Engineer: The target is a nuclear transport factor 2 family protein from Bacteroidota. Its site is a mostly helical surface of hydrophobic and charged residues.

Target: MQFKSTFLLLVLCLLFTNCKEQSNTQPEIKEDQVHGRLEVSNHNSEKNDLYYLLKEKDSLMFELSYNQLNTSILEELATDDIEFYHDQGGATYTKQDFIHGMKGLGNLSYKARRELVKGSTEVFPMYKNGEIYAAILKGEHAFYAKEPNEKPEYLTSTAKYTTLWILVNGEWKMSRIYSYDHQAPNN

Starting minibinder, 69 residues: REEVREFLAYLYGFAPNGGYSLLTPEEKRLFAKLVFLAAELRRDDPDEVAAAIEEYARRFRRARRASRR

Co-folded model of the target and the binder:
Amino acid sequence: MQFKSTFLLLVLCLLFTNCKEQSNTQPEIKEDQVHGRLEVSNHNSEKNDLYYLLKEKDSLMFELSYNQLNTSILEELATDDIEFYHDQGGATYTKQDFIHGMKGLGNLSYKARRELVKGSTEVFPMYKNGEIYAAILKGEHAFYAKEPNEKPEYLTSTAKYTTLWILVNGEWKMSRIYSYDHQAPNN
Amino acid sequence: REEVREFLAYLYGFAPNGGYSLLTPEEKRLFAKLVFLAAELRRDDPDEVAAAIEEYARRFRRARRASRR
Repeated sequence: MQFKSTFLLLVLCLLFTNCKEQSNTQPEIKEDQVHGRLEVSNHNSEKNDLYYLLKEKDSLMFELSYNQLNTSILEELATDDIEFYHDQGGATYTKQDFIHGMKGLGNLSYKARRELVKGSTEVFPMYKNGEIYAAILKGEHAFYAKEPNEKPEYLTSTAKYTTLWILVNGEWKMSRIYSYDHQAPNN
Repeated sequence: REEVREFLAYLYGFAPNGGYSLLTPEEKRLFAKLVFLAAELRRDDPDEVAAAIEEYARRFRRARRASRR
């Protein structure tokens, strides 16, 4: 019997929780428009613009693929060779296996929900020859379960995550995802 | 609030039918913003979030009309 441990491991992060750590939001950056310093100001403006762009793509990915169980967005947002590493569940090495793993959330006996920890997102642009080619997105998120009963949903786990976003033909795609420091609730 | 609810139903039906890949870059940004705000509606001040959804929905519809020309 072939049991897809990737399905279980994506699910298992929902069973461990207790996030005590709060990350700072990226502060607003005032524009600075001076000669020579314009290059530095442009990089800060690019970092700020990229922060919102990737934060919104990150939200789009989790809301549709995780919360709404619609993985079709991953065909658009992930590279063919995306790798996903889970600190308790191991890894997947292709987009096909990654999407297959995400679909496993539909097999749970409860409804799983992921929520970003407000203010935890950080984005770090990466350059080659002065041009952006990638970015690191870091954040923290919480997972909830809603049983098929009258009780309210409950926190199941928190975790940290880091995603490498790369530009592919002018479009930002996820290339590497690391999911780590999963914490279970004390109760 | 009825208008917001109807738009969110449209929004969540749009992506599963492959519509997201057909959007312009501006439309994709507005779509992602709307999905983010929809998630916030379940958590926080619903009136403030609903107002934001209505504003960005208007922007999305305008962008869609412009791209069809």

Analyst: Every structure and binding effect here is a prediction, and nothing is measured. Mutations are always in the binder, and each variant is compared with its parent, the best design so far.

Engineer: What does F36R+R42K do in helix 2?

Analyst: It is predicted to impair binding. In the parent, F36 rests on target S59 and R42 forms a salt bridge with target E63. The variant has no reliable pose, so its new contacts are unknown.

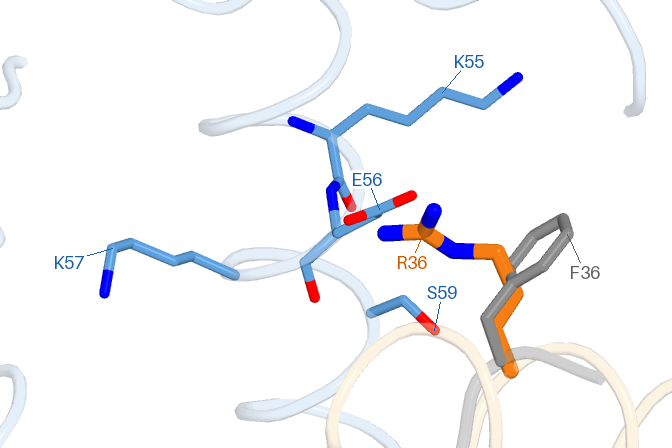
F36R overlaid on the parent's pose near target K55, E56, K57 and S59, with the old side chain gray, the new orange and target residues blue. Dashes in these pictures mark polar contacts in a single prediction; a bond that most other predictions lack is treated as absent in the text.

Engineer: And R29A+A32M, in the same helix?

Analyst: That ranks lower. R29 only grazes target E56, while A32 sits against target E56 and L60. Methionine may crowd that spot, though the variant's placement is uncertain.

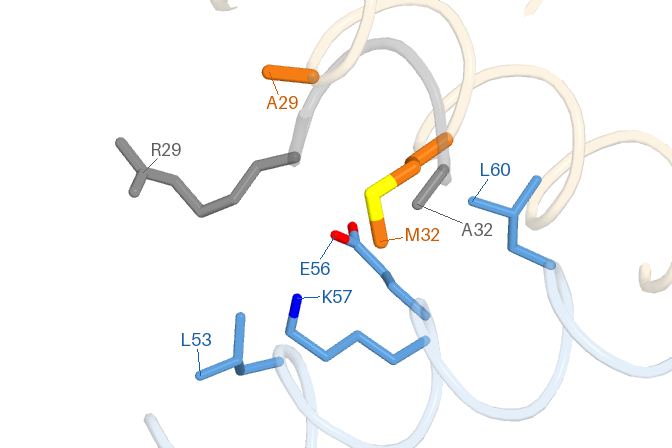
R29A+A32M near target L53, E56, K57 and L60.

Engineer: How about N17K+F36L?

Analyst: It is a better predicted binder and becomes the parent. Position 17, in helix 1, makes no lasting contact either way. L36 keeps the contact with target S59 and also reaches E63, perhaps fitting better than a rigid ring. The pose shifts: binder Y20 and S21 gain hydrogen bonds to target K57 and E76 respectively, while binder Y12 leaves target E63 and binder P16 leaves target N70.

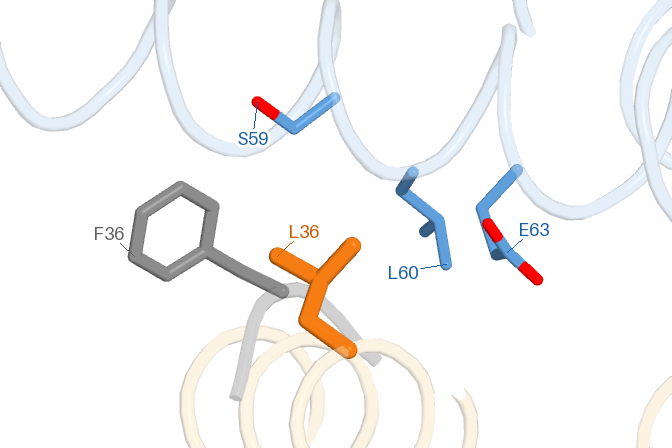
F36L beside target S59, L60 and E63.

Engineer: What comes of R29E+F31M?

Analyst: It ranks far lower, with no dependable pose. The parent's R29 touches target E56, and its F31 touches target L60. Repulsion between glutamates or loss of aromatic packing could be responsible.

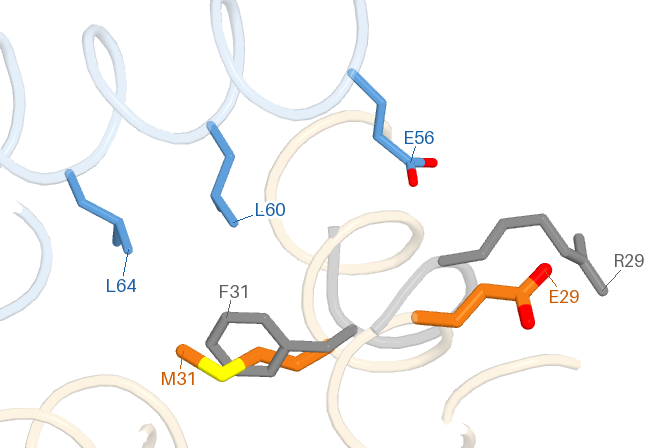
R29E+F31M with target E56, L60 and L64.

Engineer: And Y12R+A32V?

Analyst: The pair is predicted to be very damaging. The parent's Y12, in helix 1, packs against and hydrogen-bonds to target Q68. Arginine may not replace that, and branched valine may fit poorly at 32, but the new contacts are unresolved.

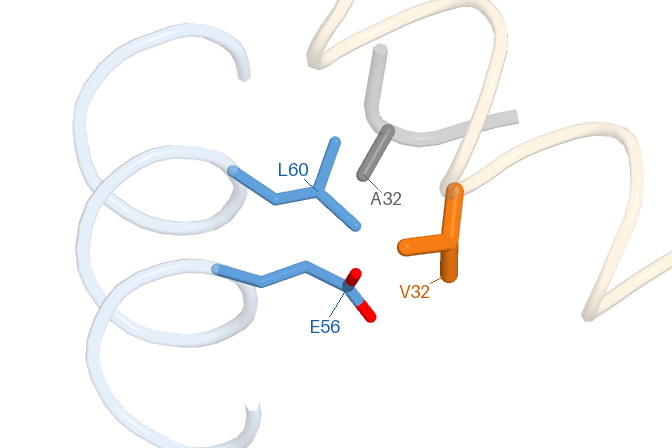
A32V overlaid on the parent's pose beside target E56 and L60.

Engineer: What about S21P+A32M?

Analyst: It is a much poorer predicted binder and cannot be placed reliably. In the parent's loop, S21 hydrogen-bonds to target E76 through both backbone and side chain. Proline has neither an amide hydrogen nor a hydroxyl, which may compound any crowding from methionine.

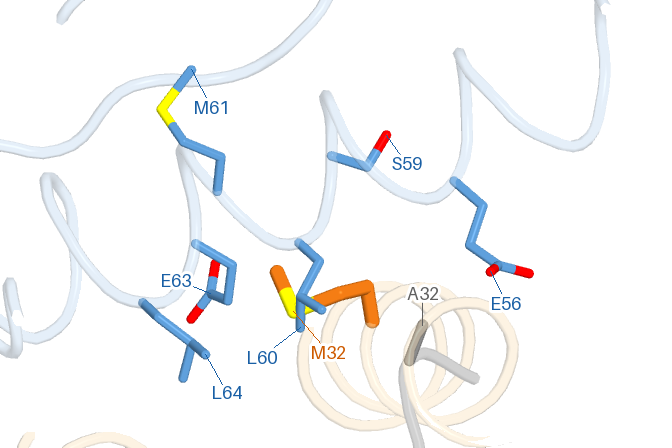
A32M overlaid on the parent's pose among target E56, S59, L60, E63 and L64.

Engineer: How does A32W+R43K fare?

Analyst: It ranks far lower, without a settled pose. The parent's R43 lies against target R113, and lysine retains that like charge. Tryptophan's bulk in alanine's place is a plausible cause, though not an isolated one.

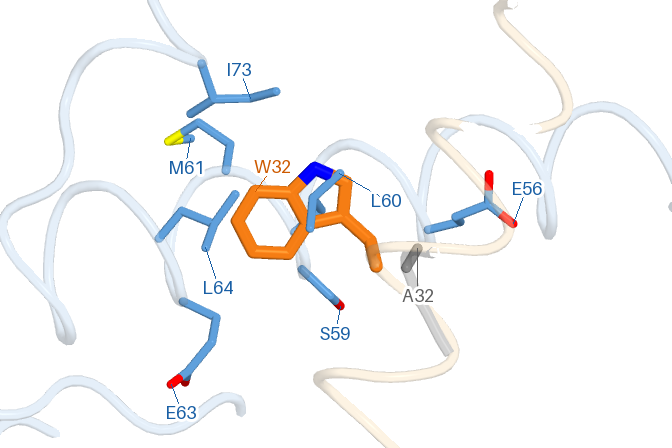
A32W overlaid on the parent's pose near target E56, L60, L64 and I73.

Engineer: And K17Q+A32R?

Analyst: This is predicted to impair binding severely. K17 has no regular target partner to lose. Arginine could in principle pair with target E56, yet no convincing pose emerges.

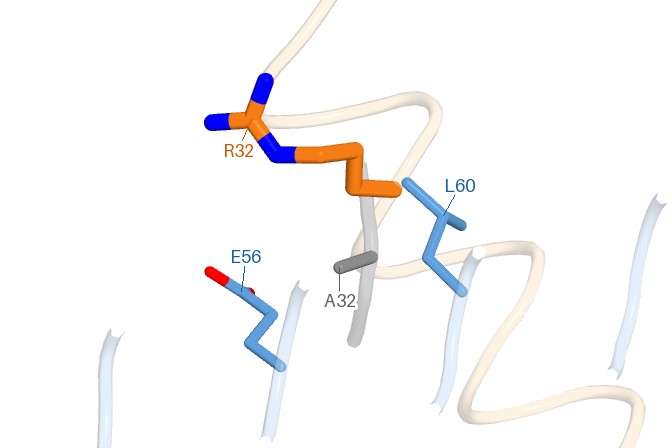
A32R beside target E56 and L60.

Engineer: What about G13A+A32R?

Analyst: It also ranks far lower, with its placement unclear. G13, in helix 1, has no stable target contact, so suspicion falls on the arginine both variants share.

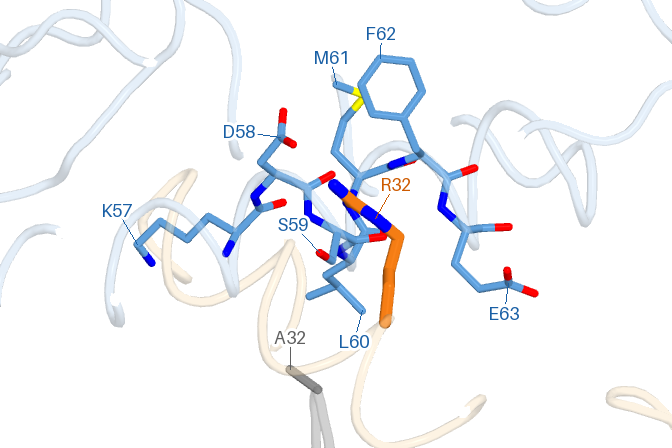
A32R overlaid on the parent's pose near target K57, S59, L60 and E63.

Engineer: What does P16A+V35I do?

Analyst: It is predicted to improve binding, and both mutations carry forward. P16, in helix 1, only brushes target S72, whereas the A16 backbone hydrogen-bonds to target N70 and S72. The binder's Y12 backbone also gains a bond to target N70. Like valine, I35 meets target L60, E63 and L64. A freer backbone, fuller hydrophobic packing or both may help.

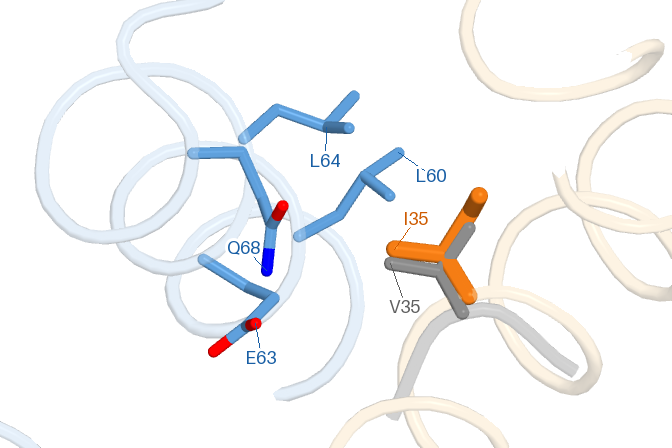
V35I with target L60, E63, L64 and Q68.

Engineer: And A32S+P46S?

Analyst: It ranks far higher and becomes the parent. S32 touches target E56 and L60 just as alanine does, and loop position 46 has no persistent contact before or after. The contacts do not explain the gain.

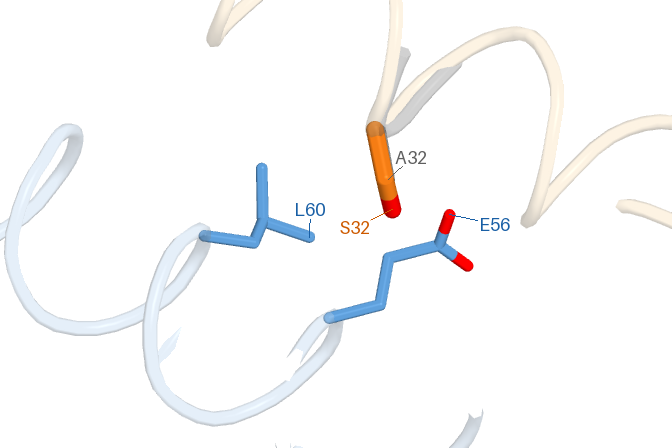
A32S beside target E56 and L60.

Engineer: How about Y20W+R42L?

Analyst: That is predicted to be very harmful. W20 still lies against target L60 and I73 but loses tyrosine's hydrogen bonds to target K57 and E76. L42 gives up the salt bridge to target E63, and binder K28 loses its bridge to target E171. Packing apparently cannot replace these polar links.

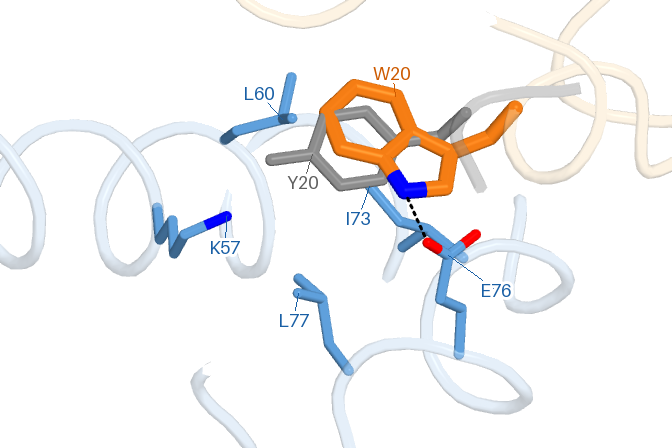
Y20W among target K57, L60, I73, E76 and L77.

Engineer: What happens with S32D+R43Q?

Analyst: The variant ranks lower. D32 trades packing against target E56 and L60 for a salt bridge with target K57. Q43 leaves target R113 and hydrogen-bonds to target E115 and L116. However, the pose shifts and binder Y12, A16 and Y20 lose backbone hydrogen bonds, which may outweigh the gains.

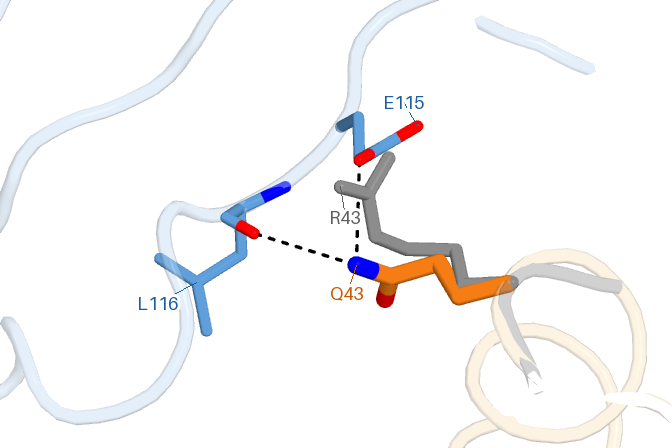
R43Q near target E115 and L116, with the parent overlaid on the new pose.

Engineer: And A16T+R42V?

Analyst: It is a far poorer predicted binder. T16 merely skims target N70 and S72, losing the backbone bond to S72, and V42 cannot bridge to target E63. Either loss could matter.

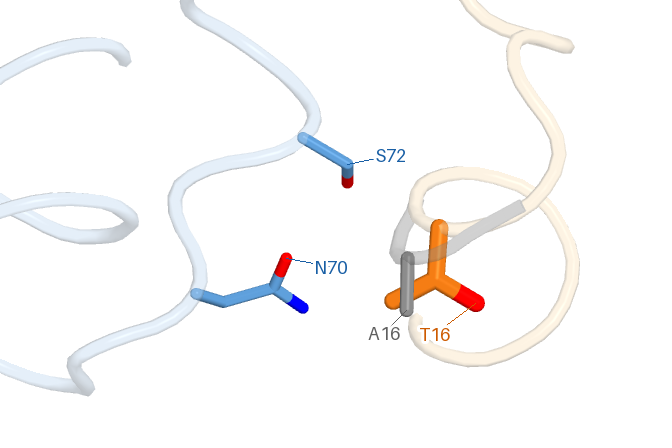
A16T beside target N70 and S72.

Engineer: What about A15L+G18S?

Analyst: It is predicted to be harmful. L15 extends alanine's contact with target L64 to I73, and loop residue S18 settles against target E76, which glycine hardly reaches. But binder Y12 and A16 lose their backbone bonds, suggesting that the added bulk displaces helix 1.

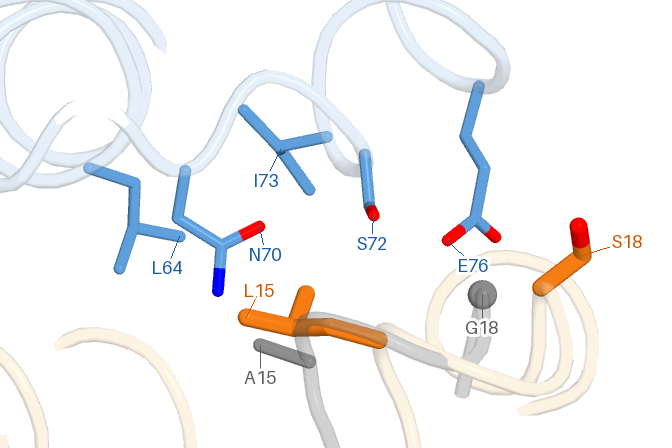
A15L+G18S with target L64, N70, S72, I73 and E76.

Engineer: How does L36Y+R43Y compare?

Analyst: It ranks much lower. Y36 reaches target K55 and E56 as well as S59, and Y43 leaves target R113 for E115 and K118. The binder shifts, and its Y12, A16 and Y20 lose hydrogen bonds, possibly the price of accommodating the rings.

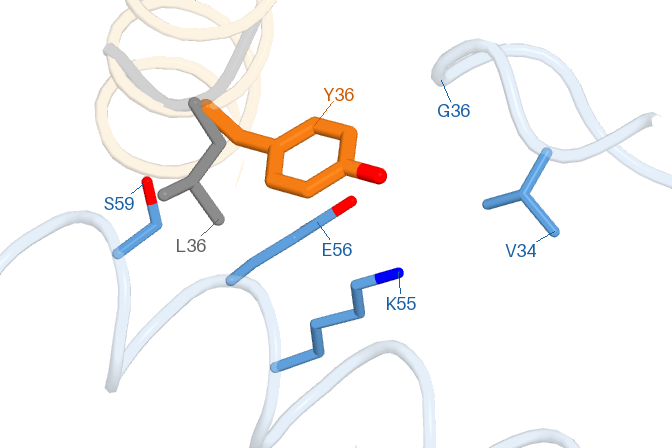
L36Y near target K55, E56 and S59, with the parent overlaid on the new pose.

Engineer: And A15G+I35L?

Analyst: The pair is predicted to be highly damaging, and no trustworthy pose results. Glycine removes the methyl touching target L64 and may loosen helix 1. Leucine's different branching may suit target L60, E63 and L64 less well than isoleucine's.

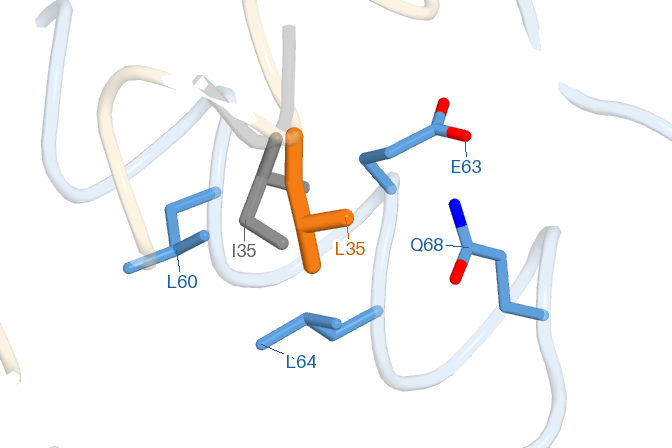
I35L with target L60, E63, L64 and Q68.

Engineer: Which design is best overall?

Analyst: The one carrying P16A+N17K+A32S+V35I+F36L+P46S, a far better predicted binder than the start, with a confidently modelled interface.

Its sequence: REEVREFLAYLYGFAAKGGYSLLTPEEKRLFSKLILLAAELRRDDSDEVAAAIEEYARRFRRARRASRR

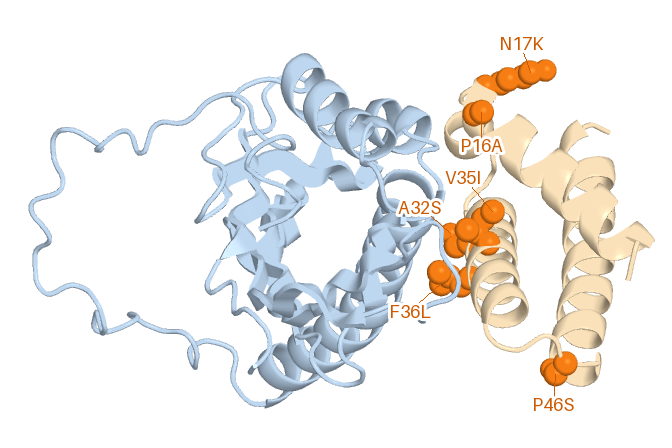
The final complex, with the target pale blue, the binder pale orange and side chains changed from the start as orange spheres.

Engineer: So what does this target want from a binder?

Analyst: The mutations come in pairs, so individual preferences are inferences. The predictions favor hydrophobic cover for target L60, L64 and I73, supplied by the binder's small A15, aromatic Y20 and F31, and branched I35. Nearby, they favor a small, uncharged residue at binder position 32, serine in the best design, and leucine over an aromatic ring at 36.

Around that core, they favor polar links: the binder's Y12 and A16 backbones to target N70 and S72, its Y20 and S21 hydroxyls to target K57 and E76, and its positive K28 and R42 to target E171 and E63. They disfavor bulk at binder position 32, proline at 21, hydrophobic replacements for R42, and extra contacts gained at the expense of those hydrogen bonds.